# Substitutions in an antibody against a phosphopantetheine-binding protein

The target is a phosphopantetheine-binding protein from Actinomycetes, or possibly one domain of it.

Target sequence: MHEEVRAVLRTVPKLAGVVDTLPVDADLWAAGMDSLTSVHVMVRLEDHFDLQFSEDALTRDTFGSIQAIAAAVSAVVASREGVTR

Starting antibody Fv: VH: DVQLQESGPSLVKPSQTLSLTCSVTGDRISYQLWSWIRKFPGNRLEYMGFVDSDGDTDYNPSLKSRISITRDTSKNQYYLDLNSVTTEDTATYYCANFPYFYWGQGTLVTVSA VL: DIVLTQSPATLSVTPGNSVSLSCRASQSVGTDLHWYQQKSHESPRLLIKYSSRLVSGIPSRFSGSGSGTDFTLSINSVETEDFGMYFCQQDGITPPTFGGGTKLEIK

Backbone model:
């Protein structure tokens, strides 16, 4: 999961130069994440994983690290497998 | 199906503050950027700024000393205040949201003595 | 700021022919480039999002391509309702910026 998230982040211009070397728990906001970038990341994640985040899953903390993003994606995937859309 | 609608005065005098309201209706009011964009005579479009879901703002540097974008989540509205206007601020003003790309119909604001 | 240069400024075409509109960014915006149509007295209408994704309800004769700095909007078999202004817009690098537009007109 972490490497799939890293691949999505690599497509974002503002993050592309650093994402391959960031630890999964590194602070993405310190590394170049901002409000505009986080919205683009959200859209790319929803498209890549064919999912829709719930309102309460979409917080600044969700986009704080590769690890946090991967946890949020995994939680939606697990919920989708338990509930037919 | 989100709908955005601009409202406010169509005429503002130089040196005054231009104040507009965007009213948002429909569902999916979530993680997004609530933005203002303007179109000048001659078809030039300019991004002005946004307020995000946390209330944080980002403004075009060309406007940062004069612009304020605020929101009232209880009314599902957000606002533009542009201070110290001149005739060069005459434009059609749009509210829009990203990343869903819903736009209001636009409102023409003329700045004239 | 990212400058988006649209070319040509005006494109004259006979209905039924195909056209391509160019948008070039002054530095890479990844795929965060969007295409709008705007007719007189109307709001911009989103056609293509994220370089190549056709918006629901937009005719399939519209398509988009490109990444980084060079982007293209293509219209297969132009129809009379397609005449108007076309703008590209990037939001990959703050602040978001718009191109100067291409006017598509009847030849």
């Amino acid at each position: 999961m972490h490497e799939e998230v890293r691949a999505v982040l690599r497509t974002v211009p503002k993050l592309a130069g650093v994402v391959d070397t960031l630890p999964v728990d590194a602070d993405l906001w310190a590394a170049g994440m901002d409000s505009l970038t986080s919205v683009h990341v959200m859209v790319r994640l929803e498209d890549h994983f064919d999912l829709q985040f719930s309102e309460d899953a979409l917080t600044r903390d969700t986009f704080g690290s590769i690890q946090a993003i991967a946890a949020a994606v995994s939680a939606v995937v697990a919920s989708r497998e338990g509930v037919t859309r | 199906d989100v709908q955005l609608q601009e409202s406010g005065p169509s005429l503002v005098k130089p040196s005054q503050t231009l104040s507009l309201t965007c009213s948002v209706t429909g569902d999916r009011i979530s993680y997004q950027l609530w933005s203002w964009i303007r179109k000048f005579p001659g078809n030039r479009l300019e991004y002005m700024g946004f307020v995000d879901s946390d209330g944080d703002t980002d403004y075009n540097p060309s406007l940062k000393s004069r612009i304020s974008i605020t929101r009232d989540t209880s009314k599902n509205q957000y606002y533009l205040d542009l201070n110290s206007v001149t005739t060069e601020d005459t434009a059609t003003y749009y509210c829009a949201n990203f990343p869903y790309f819903y736009w209001g119909q636009g409102t023409l604001v003329t700045v004239s003595a | 700021d990212i400058v988006l240069t649209q070319s040509p400024a005006t494109l004259s075409v006979t209905p039924g022919n195909s056209v391509s509109l160019s948008c070039r960014a002054s530095q890479s915006v990844g795929t965060d480039l969007h295409w709008y149509q705007q007719k007189s007295h109307e709001s911009p209408r989103l056609l293509i999002k994220y370089s190549s994704r056709l918006v629901s309800g937009i005719p399939s004769r519209f398509s988009g391509s490109g990444s980084g700095t060079d982007f293209t909007l293509s219209i297969n078999s132009v129809e009379t309702e397609d005449f108007g202004m076309y703008f590209c817009q990037q939001d990959g690098i703050t602040p978001p910026t718009f191109g100067g537009g291409t006017k598509l007109e009847i030849k």

All structures and outcomes here come from computational prediction, and none has been confirmed by experiment. Antibody residues carry H: (heavy chain) or L: (light chain) and are numbered sequentially along each chain. Residues without a prefix belong to the target.

The starting design, which is the first lead, lies across a helical face of the target. H:Tyr31, H:Leu33 and H:Pro99 cover a largely nonpolar patch around Val39 and Met42. H:Phe50 and H:Asp52 meet Ser35, and H:Asp54 pairs with Arg60. The light chain is more polar: L:Tyr50 and L:Asp91 hydrogen-bond to His40, while L:Asp32 and L:Arg53 form salt bridges with Arg44 and Asp47 respectively.

## Mutant 1

Would the H:Ser53 to Phe mutant be predicted to bind less well than the starting design?

Result: No, better, and it becomes the current lead. This CDR-H2 serine makes no lasting contact, whereas phenylalanine rests against Ser35, Leu58, Thr59 and Arg60. The newly covered surface probably outweighs the contacts that H:Tyr31 gives up with Ser38 and Leu58 as it shifts toward Asp56.

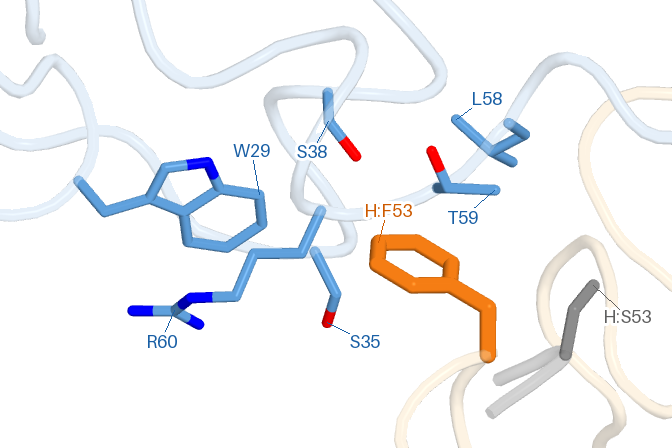
H:Ser53 to Phe near Ser35, Leu58, Thr59 and Arg60, with the old side chain gray, the new one orange and target residues blue. Dashes in these pictures mark polar contacts in a single prediction; the text counts only contacts that most of the models share.

## Mutant 2

Does the mutant combining H:Tyr31 to Phe and H:Pro99 to Leu retain less predicted affinity than the current lead?

Result: No, about the same, so the lead stands. In CDR-H1, the ring stays on Asp56 and trades Glu55 for Thr59. In CDR-H3, leucine keeps the proline's contact with Met42 but loses Val39 and Val43.

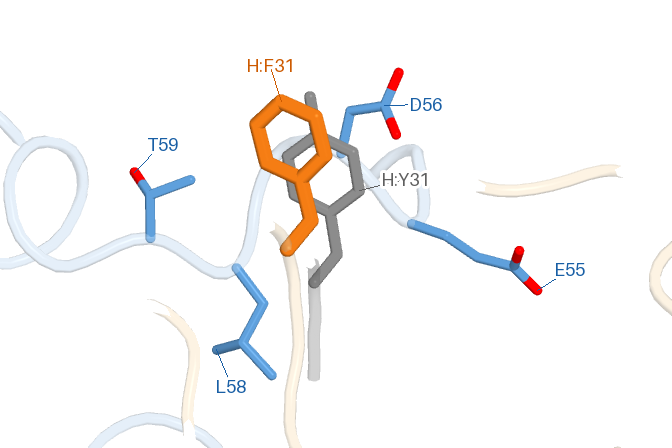
H:Tyr31 to Phe near Glu55, Asp56 and Thr59.

## Mutant 3

H:Leu33 to Phe: keep or toss, on predicted binding?

Result: Toss; modelled binding is far worse. This CDR-H1 leucine fits against Ser35, Leu36 and Val39. Phenylalanine keeps Val39 and reaches Met42 but leaves the others, and H:Phe53 also slips off Ser35. The rigid ring probably fits this spot poorly and displaces its neighbors.

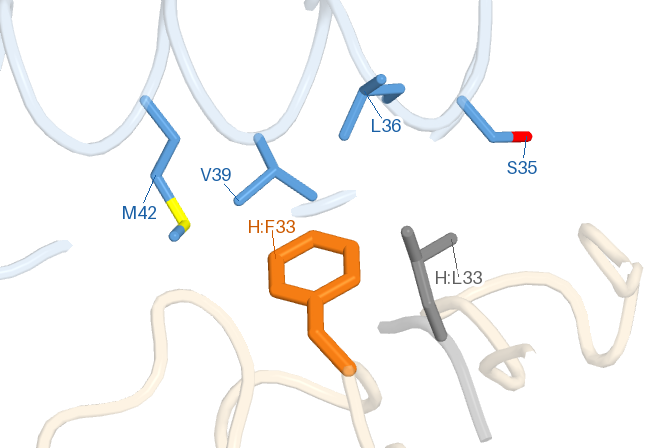
H:Leu33 to Phe near Ser35, Leu36, Val39 and Met42.

## Mutant 4

Would H:Tyr31 to Phe alone be expected to bind less well than the current lead?

Result: No, about as well, and it is not adopted. Either ring lies against Glu55 and Asp56, so the tyrosine hydroxyl appears dispensable.

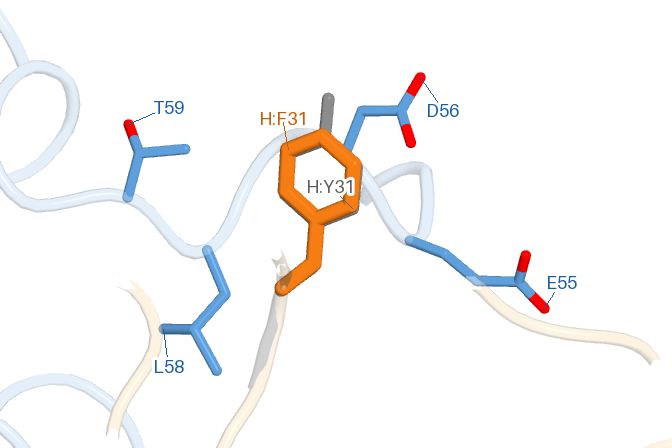
H:Tyr31 to Phe beside Glu55 and Asp56.

## Mutant 5

Does the H:Arg28 to Asp mutant retain less predicted affinity?

Result: No, about the same, and the lead is unchanged. Reversing this CDR-H1 charge removes a salt bridge to Asp56, while H:Gln32 gains a hydrogen bond to the Glu55 backbone. Either the new bond compensates or the bridge is worth little.

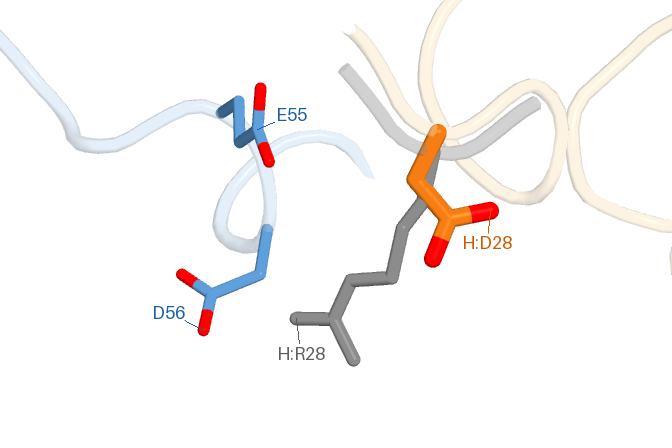
H:Arg28 to Asp with Glu55 and Asp56.

## Mutant 6

L:Asp91 to Tyr: keep or toss, on predicted binding?

Result: Either; computed binding is essentially unaffected, so aspartate stays. This CDR-L3 position loses its side-chain hydrogen bond to His40 and its contact with Leu36. The backbone hydrogen bond to His40 survives and may be the more useful one.

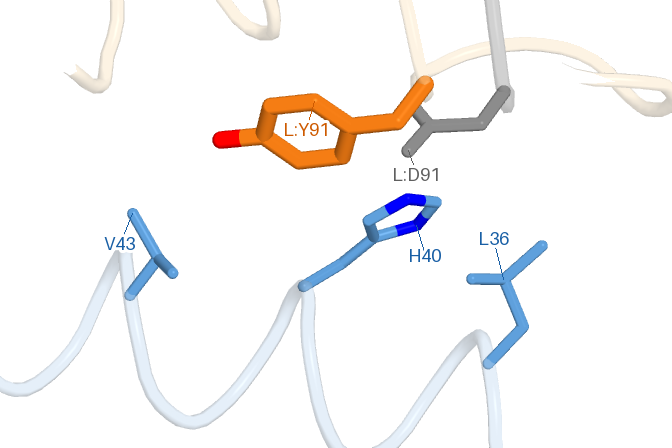
L:Asp91 to Tyr near Leu36 and His40.

## Mutant 7

Would H:Phe50 to Thr, H:Asp52 to Trp and H:Phe53 to Trp together be predicted to weaken binding?

Result: Yes, greatly, and the mutant is discarded. Threonine loses the phenylalanine's contact with Leu36. H:Trp52 spreads over Trp29, Ser35, Ser38 and Val39 but forfeits the hydrogen bond to Ser35. H:Trp53 bonds to the Leu58 backbone yet leaves Ser35 and Arg60. So much bulk may crowd CDR-H2, though no single substitution can be blamed.

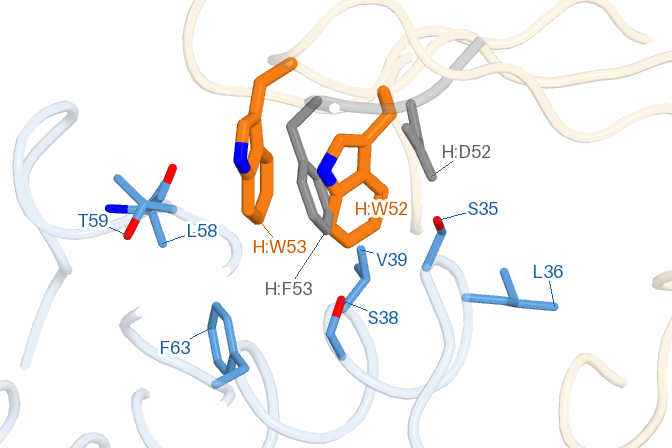
H:Asp52 to Trp and H:Phe53 to Trp near Ser35, Val39, Leu58 and Thr59.

## Mutant 8

Does the mutant with H:Asp54 to Glu and L:Asp32 to Phe retain less predicted affinity?

Result: No, about the same, and neither is adopted here. The longer glutamate lies against Arg60, which aspartate only grazes in the current lead. In CDR-L1, phenylalanine gives up the Arg44 salt bridge but contacts Pro13, His40 and Arg44, perhaps an even trade.

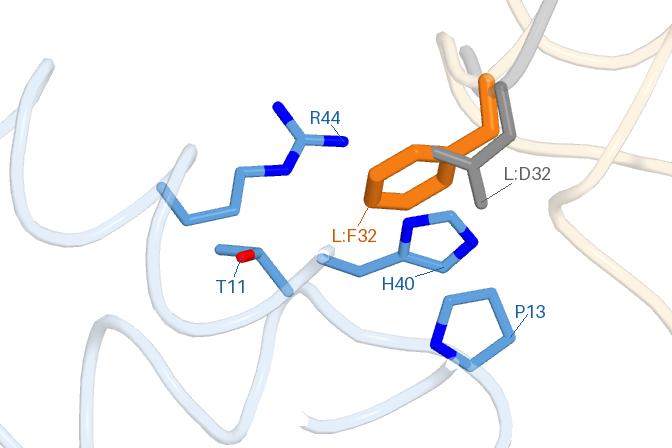
L:Asp32 to Phe near Pro13, His40 and Arg44.

## Mutant 9

H:Gln32 to Asn: keep or toss, on predicted binding?

Result: Either; modelled binding holds level, and the lead stands. Glutamine only brushes Glu55 and Leu58. The shorter asparagine hydrogen-bonds to the Glu55 backbone, and its own backbone bonds to that of Leu58. The loss of the side-chain bond from L:Asp91 to His40 may offset this.

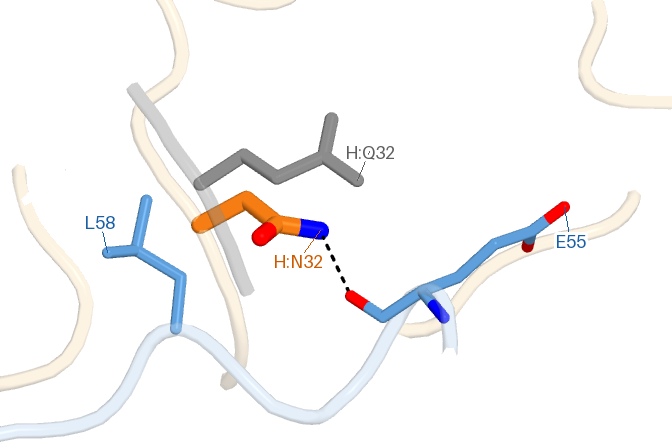
H:Gln32 to Asn beside Glu55 and Leu58.

## Mutant 10

Would the mutant with H:Gln32 to Ser, L:Asp32 to Tyr and L:Tyr50 to Arg be expected to bind less well?

Result: No, about as well, and it is set aside. Serine hydrogen-bonds to Glu55, and tyrosine replaces the Arg44 salt bridge with a hydrogen bond. The CDR-L2 arginine loses His40 and pairs with Asp47, but sits near the like-charged Arg44. Gains and losses plausibly cancel.

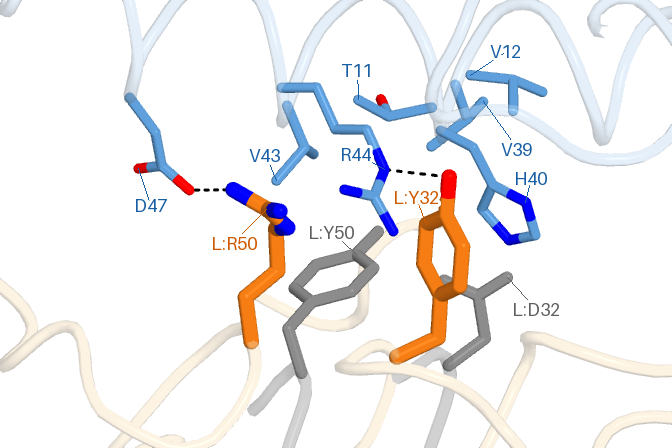
L:Tyr50 to Arg and L:Asp32 to Tyr near His40, Val43, Arg44 and Asp47.

## Mutant 11

Does the L:Arg53 to Ala mutant retain less predicted affinity?

Result: No, about the same, so arginine remains. Alanine cannot form this CDR-L2 residue's salt bridge to Asp47 and makes no lasting contact. The bridge seems to add little in this lead, perhaps because water competes for both charges.

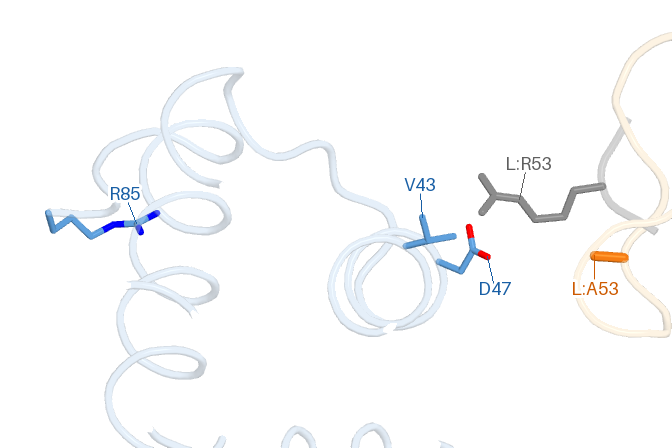
L:Arg53 to Ala with Val43 and Asp47.

## Mutant 12

H:Gly26 to Asp, H:Asp52 to Gly and L:Asp91 to Gly: keep or toss, on predicted binding?

Result: Toss; computed binding worsens. H:Asp26 stays clear of the target, H:Gly52 loses the hydrogen bond to Ser35, and L:Gly91 keeps only its backbone bond to His40. The lost Ser35 bond is one suspect, and added loop flexibility from the glycines is another.

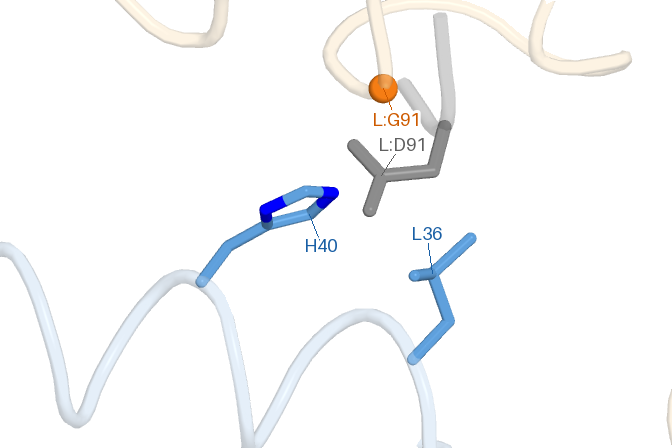
L:Asp91 to Gly near Leu36 and His40.

## Mutant 13

Would the H:Phe50 to Ala mutant be predicted to bind less well than the current lead?

Result: Yes, less well, and it is dropped. Alanine cannot reach Leu36, and H:Phe53 moves off Ser35. The ring probably both covers nonpolar surface and supports CDR-H2, which fits the poor showing of mutant 7, where it is also missing.

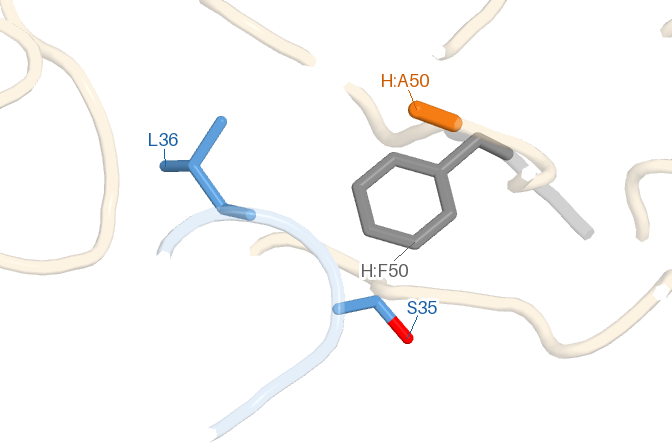
H:Phe50 to Ala near Ser35 and Leu36.

## Mutant 14

Does the mutant with H:Arg28 to Ser, H:Pro99 to Leu, L:Asp32 to Phe and L:Pro96 to Phe retain less predicted affinity?

Result: No, it holds more and becomes the current lead. The salt bridges to Asp56 and Arg44 disappear. H:Leu99 contacts Met42 and Leu58, L:Phe32 covers His40 and Val43, and L:Phe96 in CDR-L3 reaches Leu36, which the proline does not. L:Arg53 also gains a hydrogen bond to the Val43 backbone. More nonpolar contact is a likely explanation, but the credit cannot be divided.

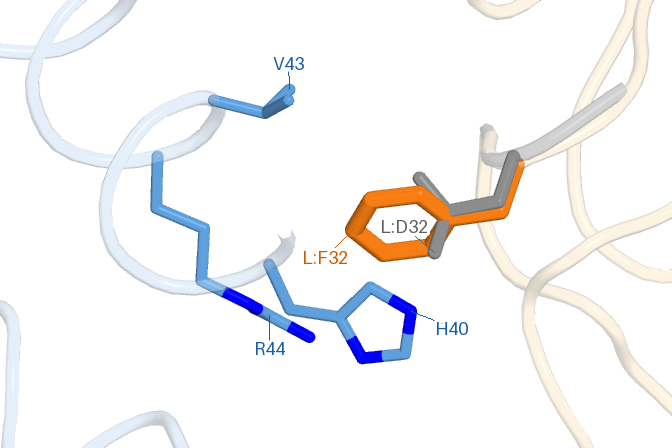
L:Asp32 to Phe near His40, Val43 and Arg44, with the old binder laid onto the new pose.

## Mutant 15

H:Asp27 to Val, H:Tyr31 to Met, H:Leu33 to Met and L:Arg53 to Ser: keep or toss, on predicted binding?

Result: Toss; modelled binding worsens. Valine removes a like charge near Glu55, and H:Met31 preserves the contacts with Asp56 and Thr59. H:Met33 exchanges Leu58 for Ser35, while L:Ser53 loses the Val43 hydrogen bond and salt bridges to Glu46 and Asp47. Mutant 3 casts suspicion on replacing H:Leu33, although L:Arg53 may matter more in this lead than before.

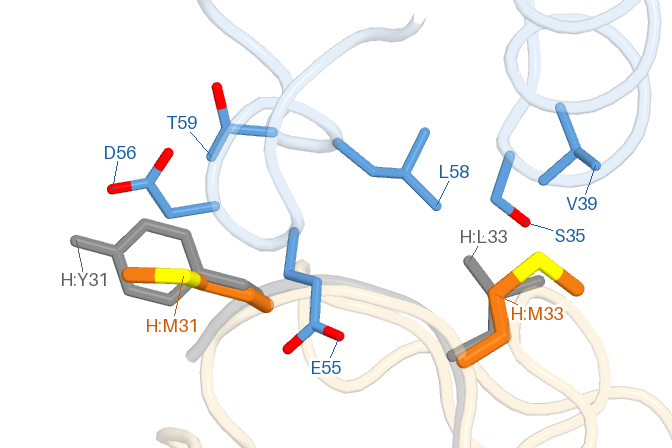
H:Tyr31 to Met and H:Leu33 to Met near Ser35, Val39, Asp56, Leu58 and Thr59.

## Mutant 16

Would the L:Asp91 to Ser mutant be expected to bind less well than the current lead?

Result: No, about as well, and aspartate stays. In this lead the position holds His40 only through its backbone, which serine does equally well.

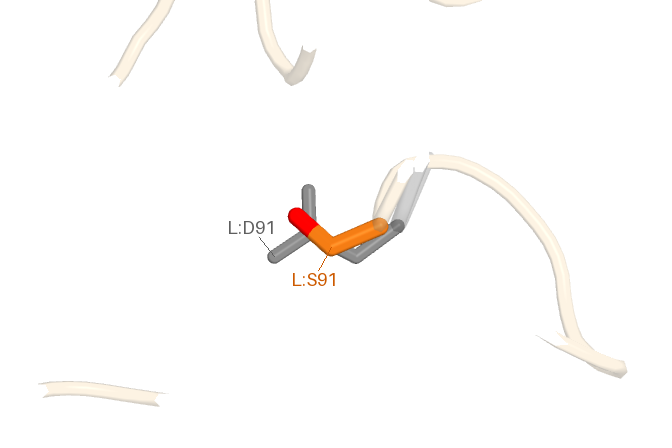
L:Asp91 to Ser, with no target residue close enough to be drawn.

## Mutant 17

Does the mutant with H:Tyr31 to Phe, H:Gln32 to Asn and L:Gly30 to Asp retain less predicted affinity?

Result: No, it holds more and takes over as the current lead. H:Phe31 keeps Asp56 and Thr59. H:Asn32 bonds to the side chain of Glu55 instead of its backbone, and H:Asn97 joins it there. In CDR-L1, L:Asp30 forms a salt bridge to Arg44 where glycine offers nothing. Each heavy-chain substitution is neutral alone in an earlier lead, which points toward this bridge without proving it.

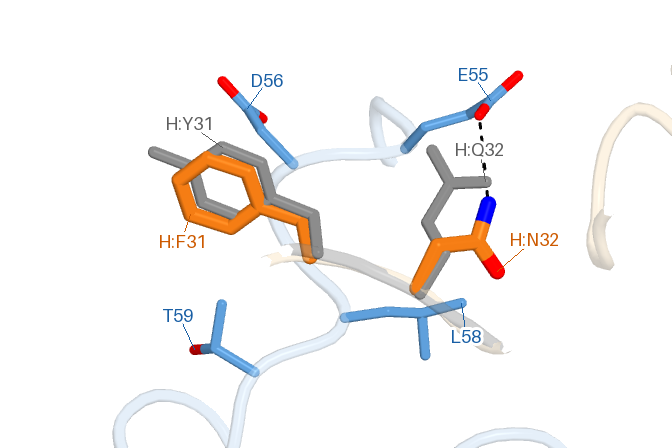
H:Tyr31 to Phe and H:Gln32 to Asn near Glu55, Asp56, Leu58 and Thr59.

## Mutant 18

H:Trp34 to Tyr and L:Gly92 to Tyr: keep or toss, on predicted binding?

Result: Keep; computed binding improves, making this the current lead. H:Tyr34 only skims Glu55, which the tryptophan does not contact. In CDR-L3, L:Tyr92 sets a ring against His40, where glycine is scarcely in reach. That is the more visible gain, but neither substitution is tested alone.

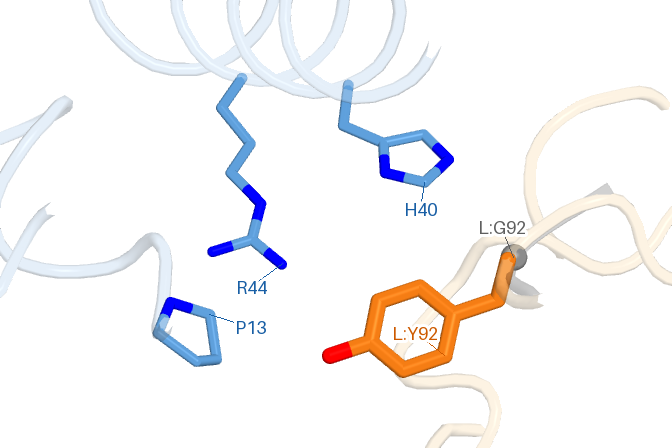
L:Gly92 to Tyr near Pro13, His40 and Arg44.

## The overall best design

Mutant 18, which also carries the substitutions of mutants 1, 14 and 17, is the best design. It has a confidently modelled interface and is predicted to bind far better than the start.

Final sequence: VH: DVQLQESGPSLVKPSQTLSLTCSVTGDSISFNLYSWIRKFPGNRLEYMGFVDFDGDTDYNPSLKSRISITRDTSKNQYYLDLNSVTTEDTATYYCANFLYFYWGQGTLVTVSA VL: DIVLTQSPATLSVTPGNSVSLSCRASQSVDTFLHWYQQKSHESPRLLIKYSSRLVSGIPSRFSGSGSGTDFTLSINSVETEDFGMYFCQQDYITPFTFGGGTKLEIK

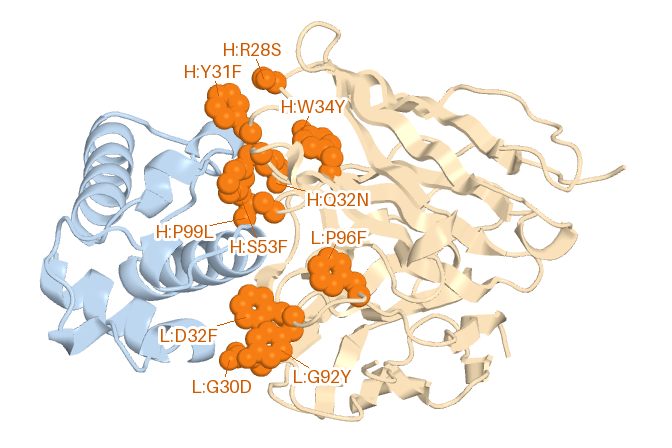
The final complex, with the target pale blue, the binder pale orange and side chains that differ from the start as orange spheres.

## What does this target want from a binder?

The predictions favor nonpolar cover over the helical face and the nearby Leu58 and Thr59. The clearest case is phenylalanine at H:53, the only gain traced to a single substitution. Leucine suits H:33, beside Val39, and a ring suits H:50, judging by an earlier lead. The favored combinations add H:Leu99 on Met42, L:Phe96 on Leu36, and aromatic side chains at L:32 and L:92 around His40.

Polar partners complete the modelled interface: H:Asp52 for Ser35, H:Asn32 and H:Asn97 for Glu55, H:Asp54 for Arg60 and L:Asp30 for Arg44. Not every salt bridge counts, since those from H:Arg28 and L:Arg53 can each be removed from an earlier lead at no clear predicted cost. L:91 accepts tyrosine or serine, apparently because its backbone does the work.

The predictions argue against phenylalanine at H:33 and a small side chain at H:50. Less certainly, because these come only in combinations, they also disfavor replacing H:Asp52 and loading CDR-H2 with tryptophans.